# Editing a minibinder against a tyrosine-type recombinase

The target is a tyrosine-type recombinase/integrase from Iocasia fonsfrigidae, possibly a single domain of it.

Target sequence: MFCVNKKLGLRYYSLNEIKKVIQITQNLKHKTILVFIYSSGLRVSEVVKIKMNHIDIERKMLRVPQGKGKKDRYTILSDTALLYLRAYRSKYKIYEWLFPGRGEKHLSVRSVQKIFKKAVSKGI

Starting binder sequence: MTLKEHKKELESIIEAFLYEVDFAIEDYELNGVDKEKLIRNLKEAVESFEKDYNEWLEDLIEDLNQ

Structure prediction before any mutation:
């Protein structure tokens, strides 16, 4: 689900367009976020809430918490996503949130949407 | 939207702007982008904030006039 929350843009992106967005994104943190969204079919609201203990590298699985009273879902982490995760972890200090925002908070949905929109404006 | 909801929307706009500023500085200091890229990223952050703030203000004014 590529940036499925396109309410403001009313646009759909092809798989090739999403691949171009990933390719032109130079920053490793931002590129890793986009790869996770693309390869694991994550909602933006899900990717921002990933913690390291949600990732099972050996089984190539990601646990996605579903919220109050709902069972978690699991998705596969592609080899590409694991490659980027390894590079990202080697360069950035990761505490609670895989993708931190300011302070002790996770990255906001608005910030991820802006990362995506900025890449789109450059490559599409 | 209530006034509390408008306030939360503005807080989100500010948070995203501040992240963009922190990102631009970090990318320059730690990832070796040049000064021209730093300046461009900061200008883009300001332009993005101005757009979001103006849209937010228009939404607030519209609600207050109803």
């Amino acid at each position: 689900m590529f940036c499925v929350n396109k309410k403001l843009g009313l646009r759909y992106y092809s798989l090739n367009e999403i691949k171009k967005v990933i390719q032109i994104t130079q920053n490793l943190k931002h590129k890793t976020i986009l790869v996770f969204i693309y390869s694991s079919g994550l909602r933006v609201s899900e990717v921002v809430k990933i913690k390291m203990n949600h990732i099972d590298i050996e089984r190539k699985m990601l646990r996605v918490p579903q919220g109050k009273g709902k069972k978690d879902r699991y998705t596969i982490l592609s080899d590409t996503a694991l490659l980027y995760l390894r590079a990202y972890r080697s360069k950035y200090k990761i505490y609670e949130w895989l993708f931190p925002g300011r302070g002790e908070k996770h990255l906001s949905v608005r910030s991820v949407q802006k990362i995506f929109k900025k890449a789109v404006s450059k490559g599409i | 939207m209530t006034l509390k909801e408008h306030k939360k929307e503005l807080e989100s706009i500010i948070e995203a702007f501040l992240y963009e500023v922190d990102f631009a500085i970090e990318d320059y200091e730690l990832n070796g982008v040049d000064k021209e890229k730093l300046i461009r990223n900061l200008k883009e952050a300001v332009e993005s904030f101005e757009k979001d703030y103006n849209e937010w203000l228009e939404d607030l004014i519209e609600d207050l006039n109803q």

All structures and binding changes here are computed predictions, and none has been checked by measurement.

## 1. Positions 18 and 31

The first variant changes binder leucine 18 to tryptophan and asparagine 31 to glutamine. Leu18, in helix 1, rests against target Arg102, while Asn31, in the loop, hydrogen-bonds to target Lys91 and Tyr92.

The pair is predicted to impair binding severely, so the starting design remains the reference. Trp18 still meets Arg102, but Gln31 bonds only to Lys91, and binder Asp27 loses its hydrogen bond to target Asn27. The longer amide may fit poorly, though tryptophan's bulk could also be responsible.

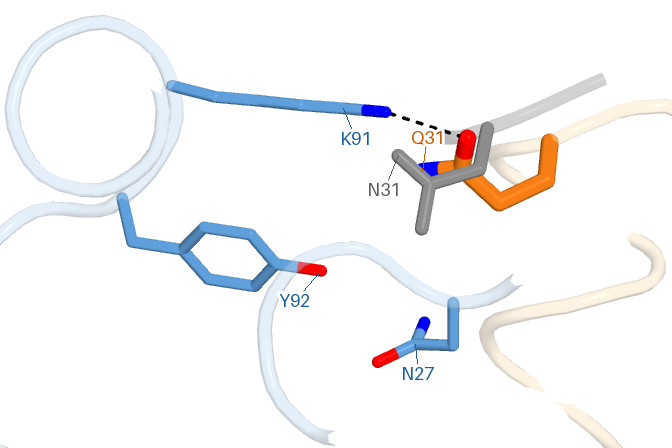
Asparagine 31 to glutamine near Asn27, Lys91 and Tyr92, with the old side chain gray, the new one orange and target residues blue. Throughout, dashed lines are the polar contacts of just the one model drawn; only those that persist from model to model count as bonds in the text.

## 2. Position 23

This edit is phenylalanine 23 to methionine, replacing a helix 1 ring that lies against target Asn27 and His30.

Affinity is expected to stay about level, and the reference stands. Met23 keeps only the His30 contact, but binder Tyr19 now leans on His30 and binder Glu26 hydrogen-bonds to target Tyr92, perhaps compensating.

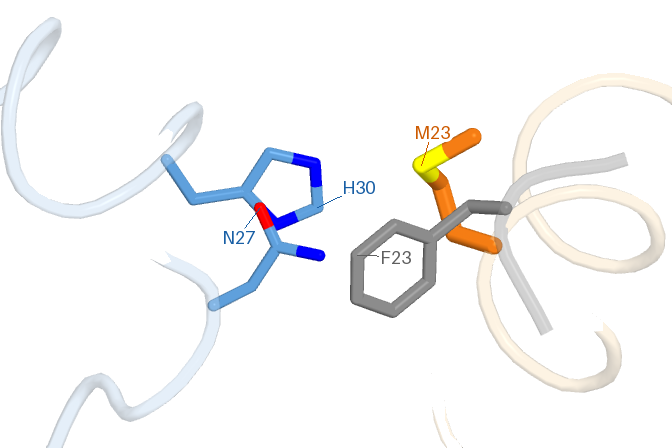
Phenylalanine 23 to methionine beside target Asn27 and His30.

## 3. Position 52

In helix 2, aspartate 52 forms salt bridges with target Arg110 and Lys114. It is changed to glutamate.

The edit is predicted to improve binding, and this variant becomes the reference. Glu52 keeps both bridges and also nestles against Lys114, although binder Ala16 loses touch with that lysine. The extra methylene probably adds contact surface while letting the charge reach both partners.

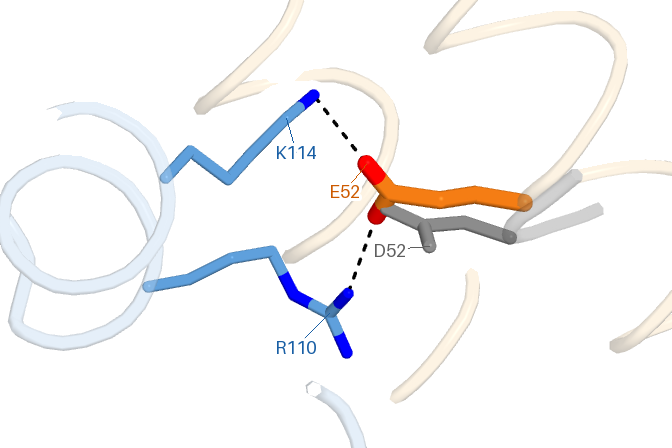
Aspartate 52 to glutamate with target Arg110 and Lys114.

## 4. Positions 12 and 27

Two helix 1 edits come together, serine 12 to alanine and aspartate 27 to methionine. Ser12 hydrogen-bonds to target Arg110, and Asp27 to target Asn27.

The variant is expected to reduce affinity sharply and is dropped. It cannot be placed reliably on the target. Neither new side chain can make the original hydrogen bond, a plausible cause, but their separate costs are unknown.

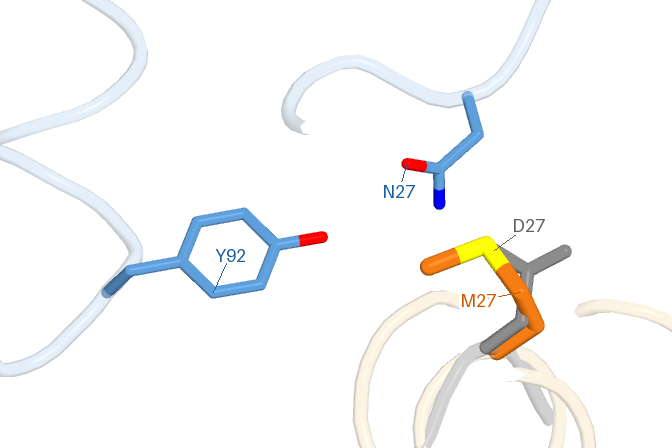
Aspartate 27 to methionine near target Asn27 and Tyr92, with the variant laid onto the earlier design's pose.

## 5. Position 30

Leucine 30, at the end of helix 1, sits against target Lys91 and Tyr92. The edit turns it into tyrosine.

This is predicted to be very harmful, leaving the reference unchanged. Tyr30 finds no consistent partner, and the hydrogen bonds from binder Asp27 and Asn31 disappear. The large ring likely fails to fit and displaces its neighbors.

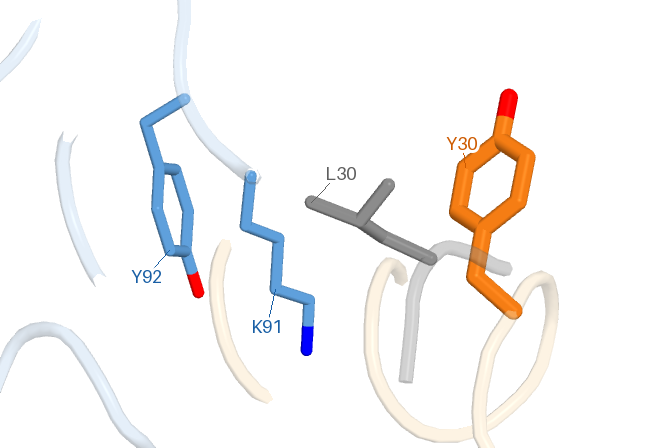
Leucine 30 to tyrosine beside target Lys91 and Tyr92.

## 6. Positions 9 and 44

The edits are glutamate 9 to tyrosine in helix 1 and glutamate 44 to leucine in helix 2. The acids form salt bridges with target Arg110 and Lys118, respectively.

Binding is predicted to be heavily impaired, and neither edit is kept. No dependable binding arrangement emerges, probably because two negative charges facing a positive surface are gone.

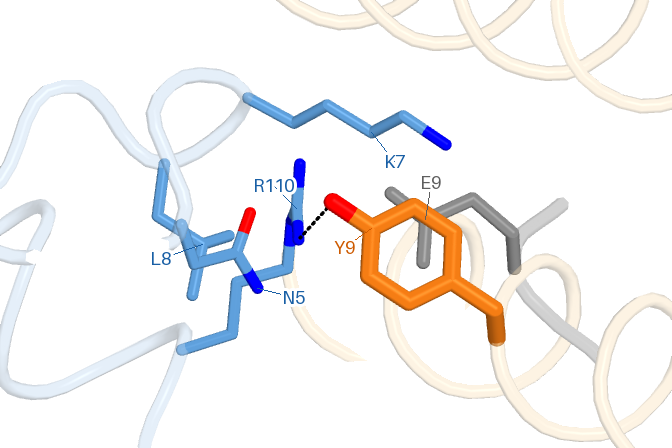
Glutamate 9 to tyrosine near target Lys7, Leu8 and Arg110.

## 7. Positions 18 and 19

This variant combines leucine 18 to lysine with tyrosine 19 to leucine. Leu18 touches target Arg102, while Tyr19 hydrogen-bonds to target His30 and lies against Leu107 and Ser111.

A large reduction in affinity is expected, so the reference holds. The binder's position becomes uncertain. Lys18 may be repelled by Arg102, and Leu19 has no hydrogen-bonding side chain; either could matter.

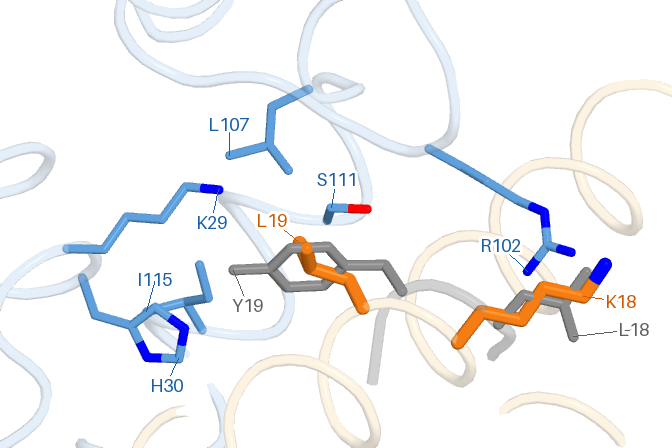
Tyrosine 19 to leucine and leucine 18 to lysine, with target His30, Arg102, Leu107 and Ser111.

## 8. Positions 9 and 44

Here glutamate 9 and glutamate 44, the partners of target Arg110 and Lys118, each change to glutamine.

The edits are predicted to be strongly harmful and are discarded. Gln9 only grazes Arg110, Gln44 hydrogen-bonds to Lys118, and binder Leu30 loses contact with target Lys91 and Tyr92. Glutamine preserves shape while removing charge, so this result and variant 6 suggest that charge matters at one or both positions.

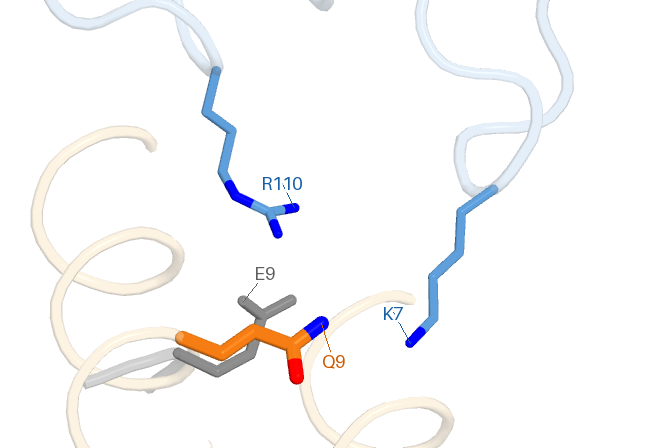
Glutamate 9 to glutamine beside target Lys7 and Arg110.

## 9. Positions 20 and 51

Glutamate 20 to alanine is paired with lysine 51 to glycine. Glu20, in helix 1, forms a salt bridge with target Lys114, whereas Lys51, in helix 2, sits near the like charge of target Lys117.

The variant is predicted to impair binding greatly and is set aside. Its placement on the target is unreliable. Removing a repulsion should help, but a salt bridge goes too, and glycine may destabilize helix 2.

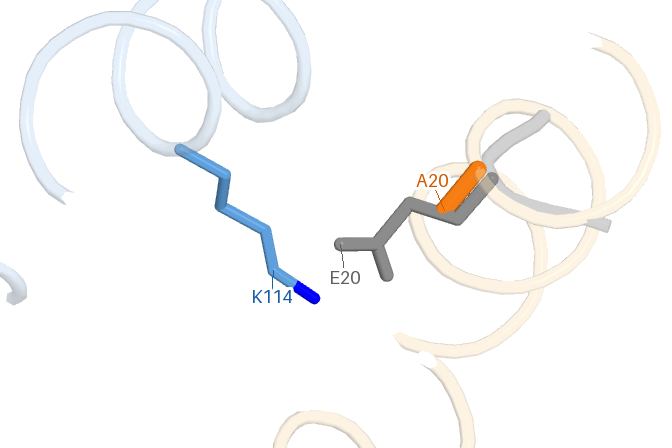
Glutamate 20 to alanine near target Lys114, with the variant laid onto the earlier design's pose.

## 10. Position 52

The single edit is glutamate 52 to phenylalanine, at the residue bridging target Arg110 and Lys114.

Affinity is expected to fall steeply, and Glu52 stays. No trustworthy complex is modelled. A bulky, uncharged ring apparently cannot replace an acid between these two positive side chains.

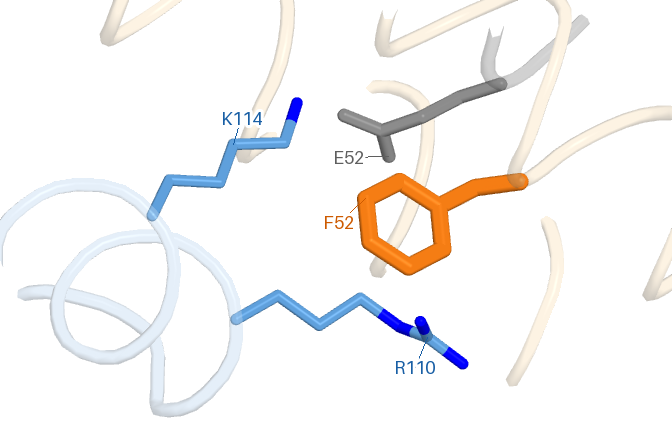
Glutamate 52 to phenylalanine with target Arg110 and Lys114.

## 11. Position 19

Tyrosine 19, which bonds to target His30 and touches Leu107 and Ser111, changes to glutamine.

The edit is predicted to be harmless but offers no clear gain, so it is not adopted. Gln19 hydrogen-bonds to the backbone of target Arg102 and touches that residue and Leu107. Binder Glu15 gains a salt bridge to Arg102, while Phe23 and Leu30 each lose a contact. The ring seems dispensable when other polar contacts replace it.

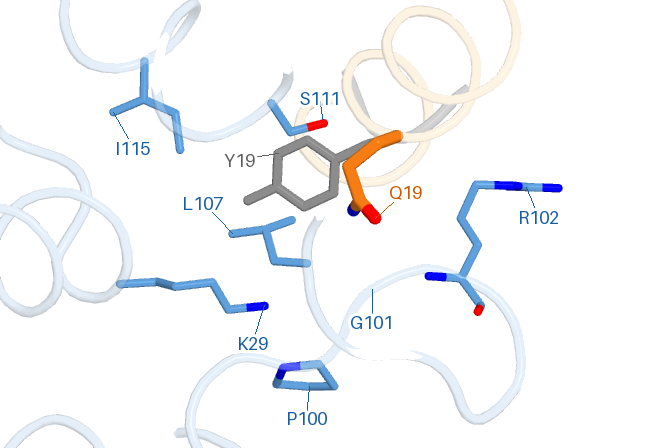
Tyrosine 19 to glutamine near target Arg102, Leu107 and Ser111.

## 12. Positions 19 and 23

This variant takes tyrosine 19 to glutamate and phenylalanine 23 to methionine. Tyr19 engages target His30, Leu107 and Ser111, and Phe23 meets target Asn27 and His30.

Together the edits are expected to enhance affinity, and both enter the new reference. Glu19 lies along Leu107 and Ser108, hydrogen-bonding to Ser111 and to both the backbone and side chain of Ser108. Met23 touches target Lys29 and Leu107. Binder Glu15 and Glu26 gain salt bridges to target Lys105 and Lys29, although binder Asn41 loses its bond to target Lys118 and Leu30 its contact with Lys91.

The serine bonds and added bridges plausibly explain the gain. Met23 was neutral in an earlier background, which hints at Glu19, but the two may cooperate.

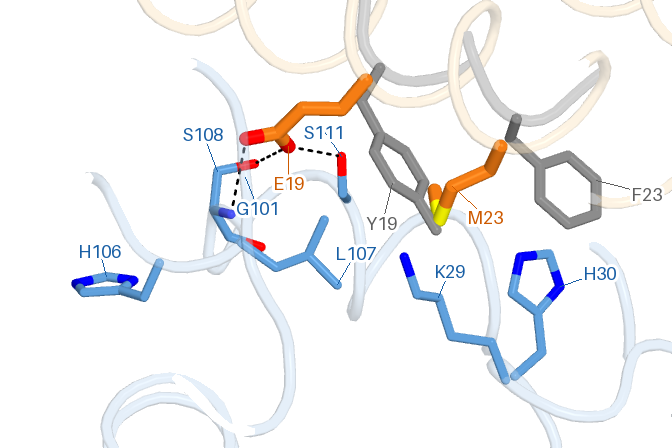
Tyrosine 19 to glutamate and phenylalanine 23 to methionine, with target Lys29, Leu107, Ser108 and Ser111.

## 13. Position 23

Methionine 23, resting on target Lys29 and Leu107, becomes aspartate.

Little change in binding is predicted, and the reference keeps Met23. Asp23 forms a salt bridge with Lys29 and hydrogen-bonds to target His30. However, binder Glu26 loses its own bridge to Lys29 and Asp27 its bond to target Asn27, so gains and losses probably cancel.

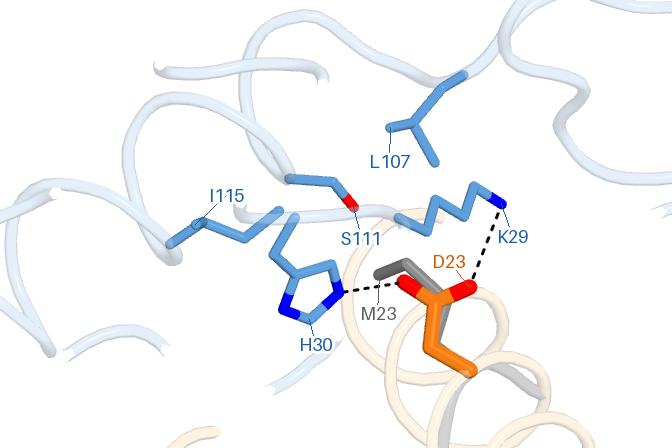
Methionine 23 to aspartate near target Lys29, His30 and Leu107.

## 14. Positions 15 and 16

The edits, both in helix 1, are glutamate 15 to aspartate and alanine 16 to glutamate. Glu15 bridges to target Lys105 and touches Ser108, while Ala16 lies against target Arg110.

This combination is predicted to be highly harmful and is not retained. The variant has no well-defined position on the target, despite its extra negative charge. Asp15 may be too short, or Glu16 may crowd a space suited to alanine.

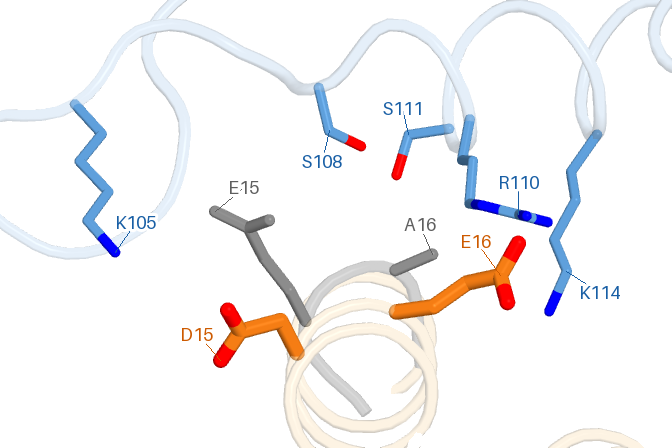
Alanine 16 to glutamate and glutamate 15 to aspartate, with target Lys105, Ser108 and Arg110.

## 15. Positions 19 and 30

Glutamate 19 to glutamine comes with leucine 30 to methionine. Glu19 bonds to target Ser108 and Ser111, and Leu30 touches target Tyr92.

The pair is expected to reduce affinity substantially, so the reference is unchanged. Gln19 keeps the serine hydrogen bonds, and Met30 reaches both Lys91 and Tyr92. Elsewhere, binder Glu15 loses its bridge to target Lys105 and Met23 its contact with Lys29. The lost charge may contribute, but the contacts do not fully explain so large a drop.

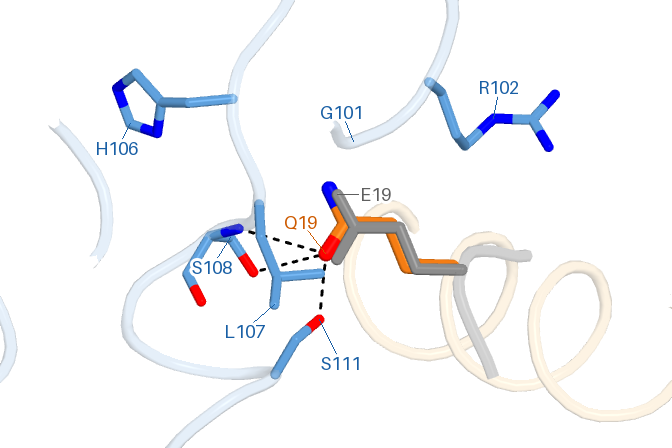
Glutamate 19 to glutamine near target Arg102, Leu107, Ser108 and Ser111.

## 16. Positions 13 and 20

This variant changes isoleucine 13 to leucine and glutamate 20 to alanine. Ile13, in helix 1, just brushes target Arg110, and Glu20 bridges to target Lys114.

Predicted binding is essentially unchanged, and the edits are not carried forward. Leu13 settles against Arg110, while Ala20 has no lasting target contact. Glu20 thus appears dispensable here, which casts suspicion on Gly51 in variant 9, although the backgrounds differ and Leu13 may compensate.

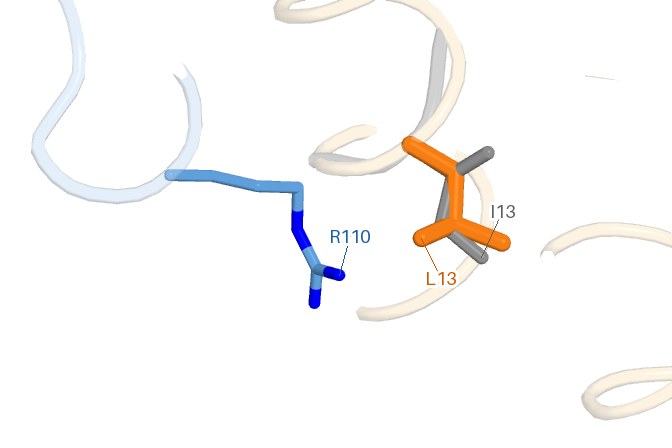
Isoleucine 13 to leucine beside target Arg110.

## What this target wants

The best design is variant 12, carrying aspartate 52 to glutamate, tyrosine 19 to glutamate and phenylalanine 23 to methionine. It is predicted to bind far better than the start, with a confidently modelled interface.

Final binder sequence: MTLKEHKKELESIIEAFLEEVDMAIEDYELNGVDKEKLIRNLKEAVESFEKEYNEWLEDLIEDLNQ

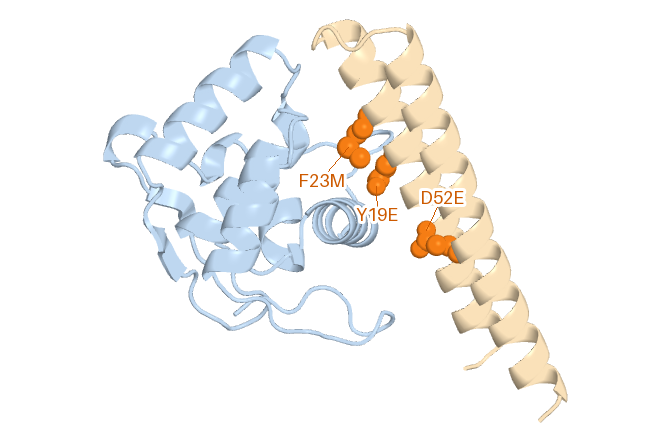
The whole final complex, with the target pale blue, the binder pale orange and side chains that differ from the start as orange spheres.

The predictions favor well-placed acids against this lysine- and arginine-rich surface. The clearest case is binder position 52, where glutamate outperforms aspartate and phenylalanine between target Arg110 and Lys114. Binder Glu9 and Glu44, tested only together, are best kept charged for target Arg110 and Lys118. Binder Glu15, Asp22 and Glu26 supply further bridges to target Lys105, Arg102 and Lys29.

At binder position 19, glutamate is favored in combination with Met23, bonding to target Ser108 and Ser111. Position 23 itself tolerates aromatic, flexible or acidic side chains. Near target Asn27, Lys91 and Tyr92, the predictions favor keeping binder Leu30 and the short polar Asp27 and Asn31.

They argue against large rings at binder positions 30 and 52 and against neutralizing positions 9 and 44 together. Paired edits also suggest caution about removing the Ser12 hydroxyl, enlarging Ala16, putting bulk or positive charge at position 18, and introducing glycine into helix 2.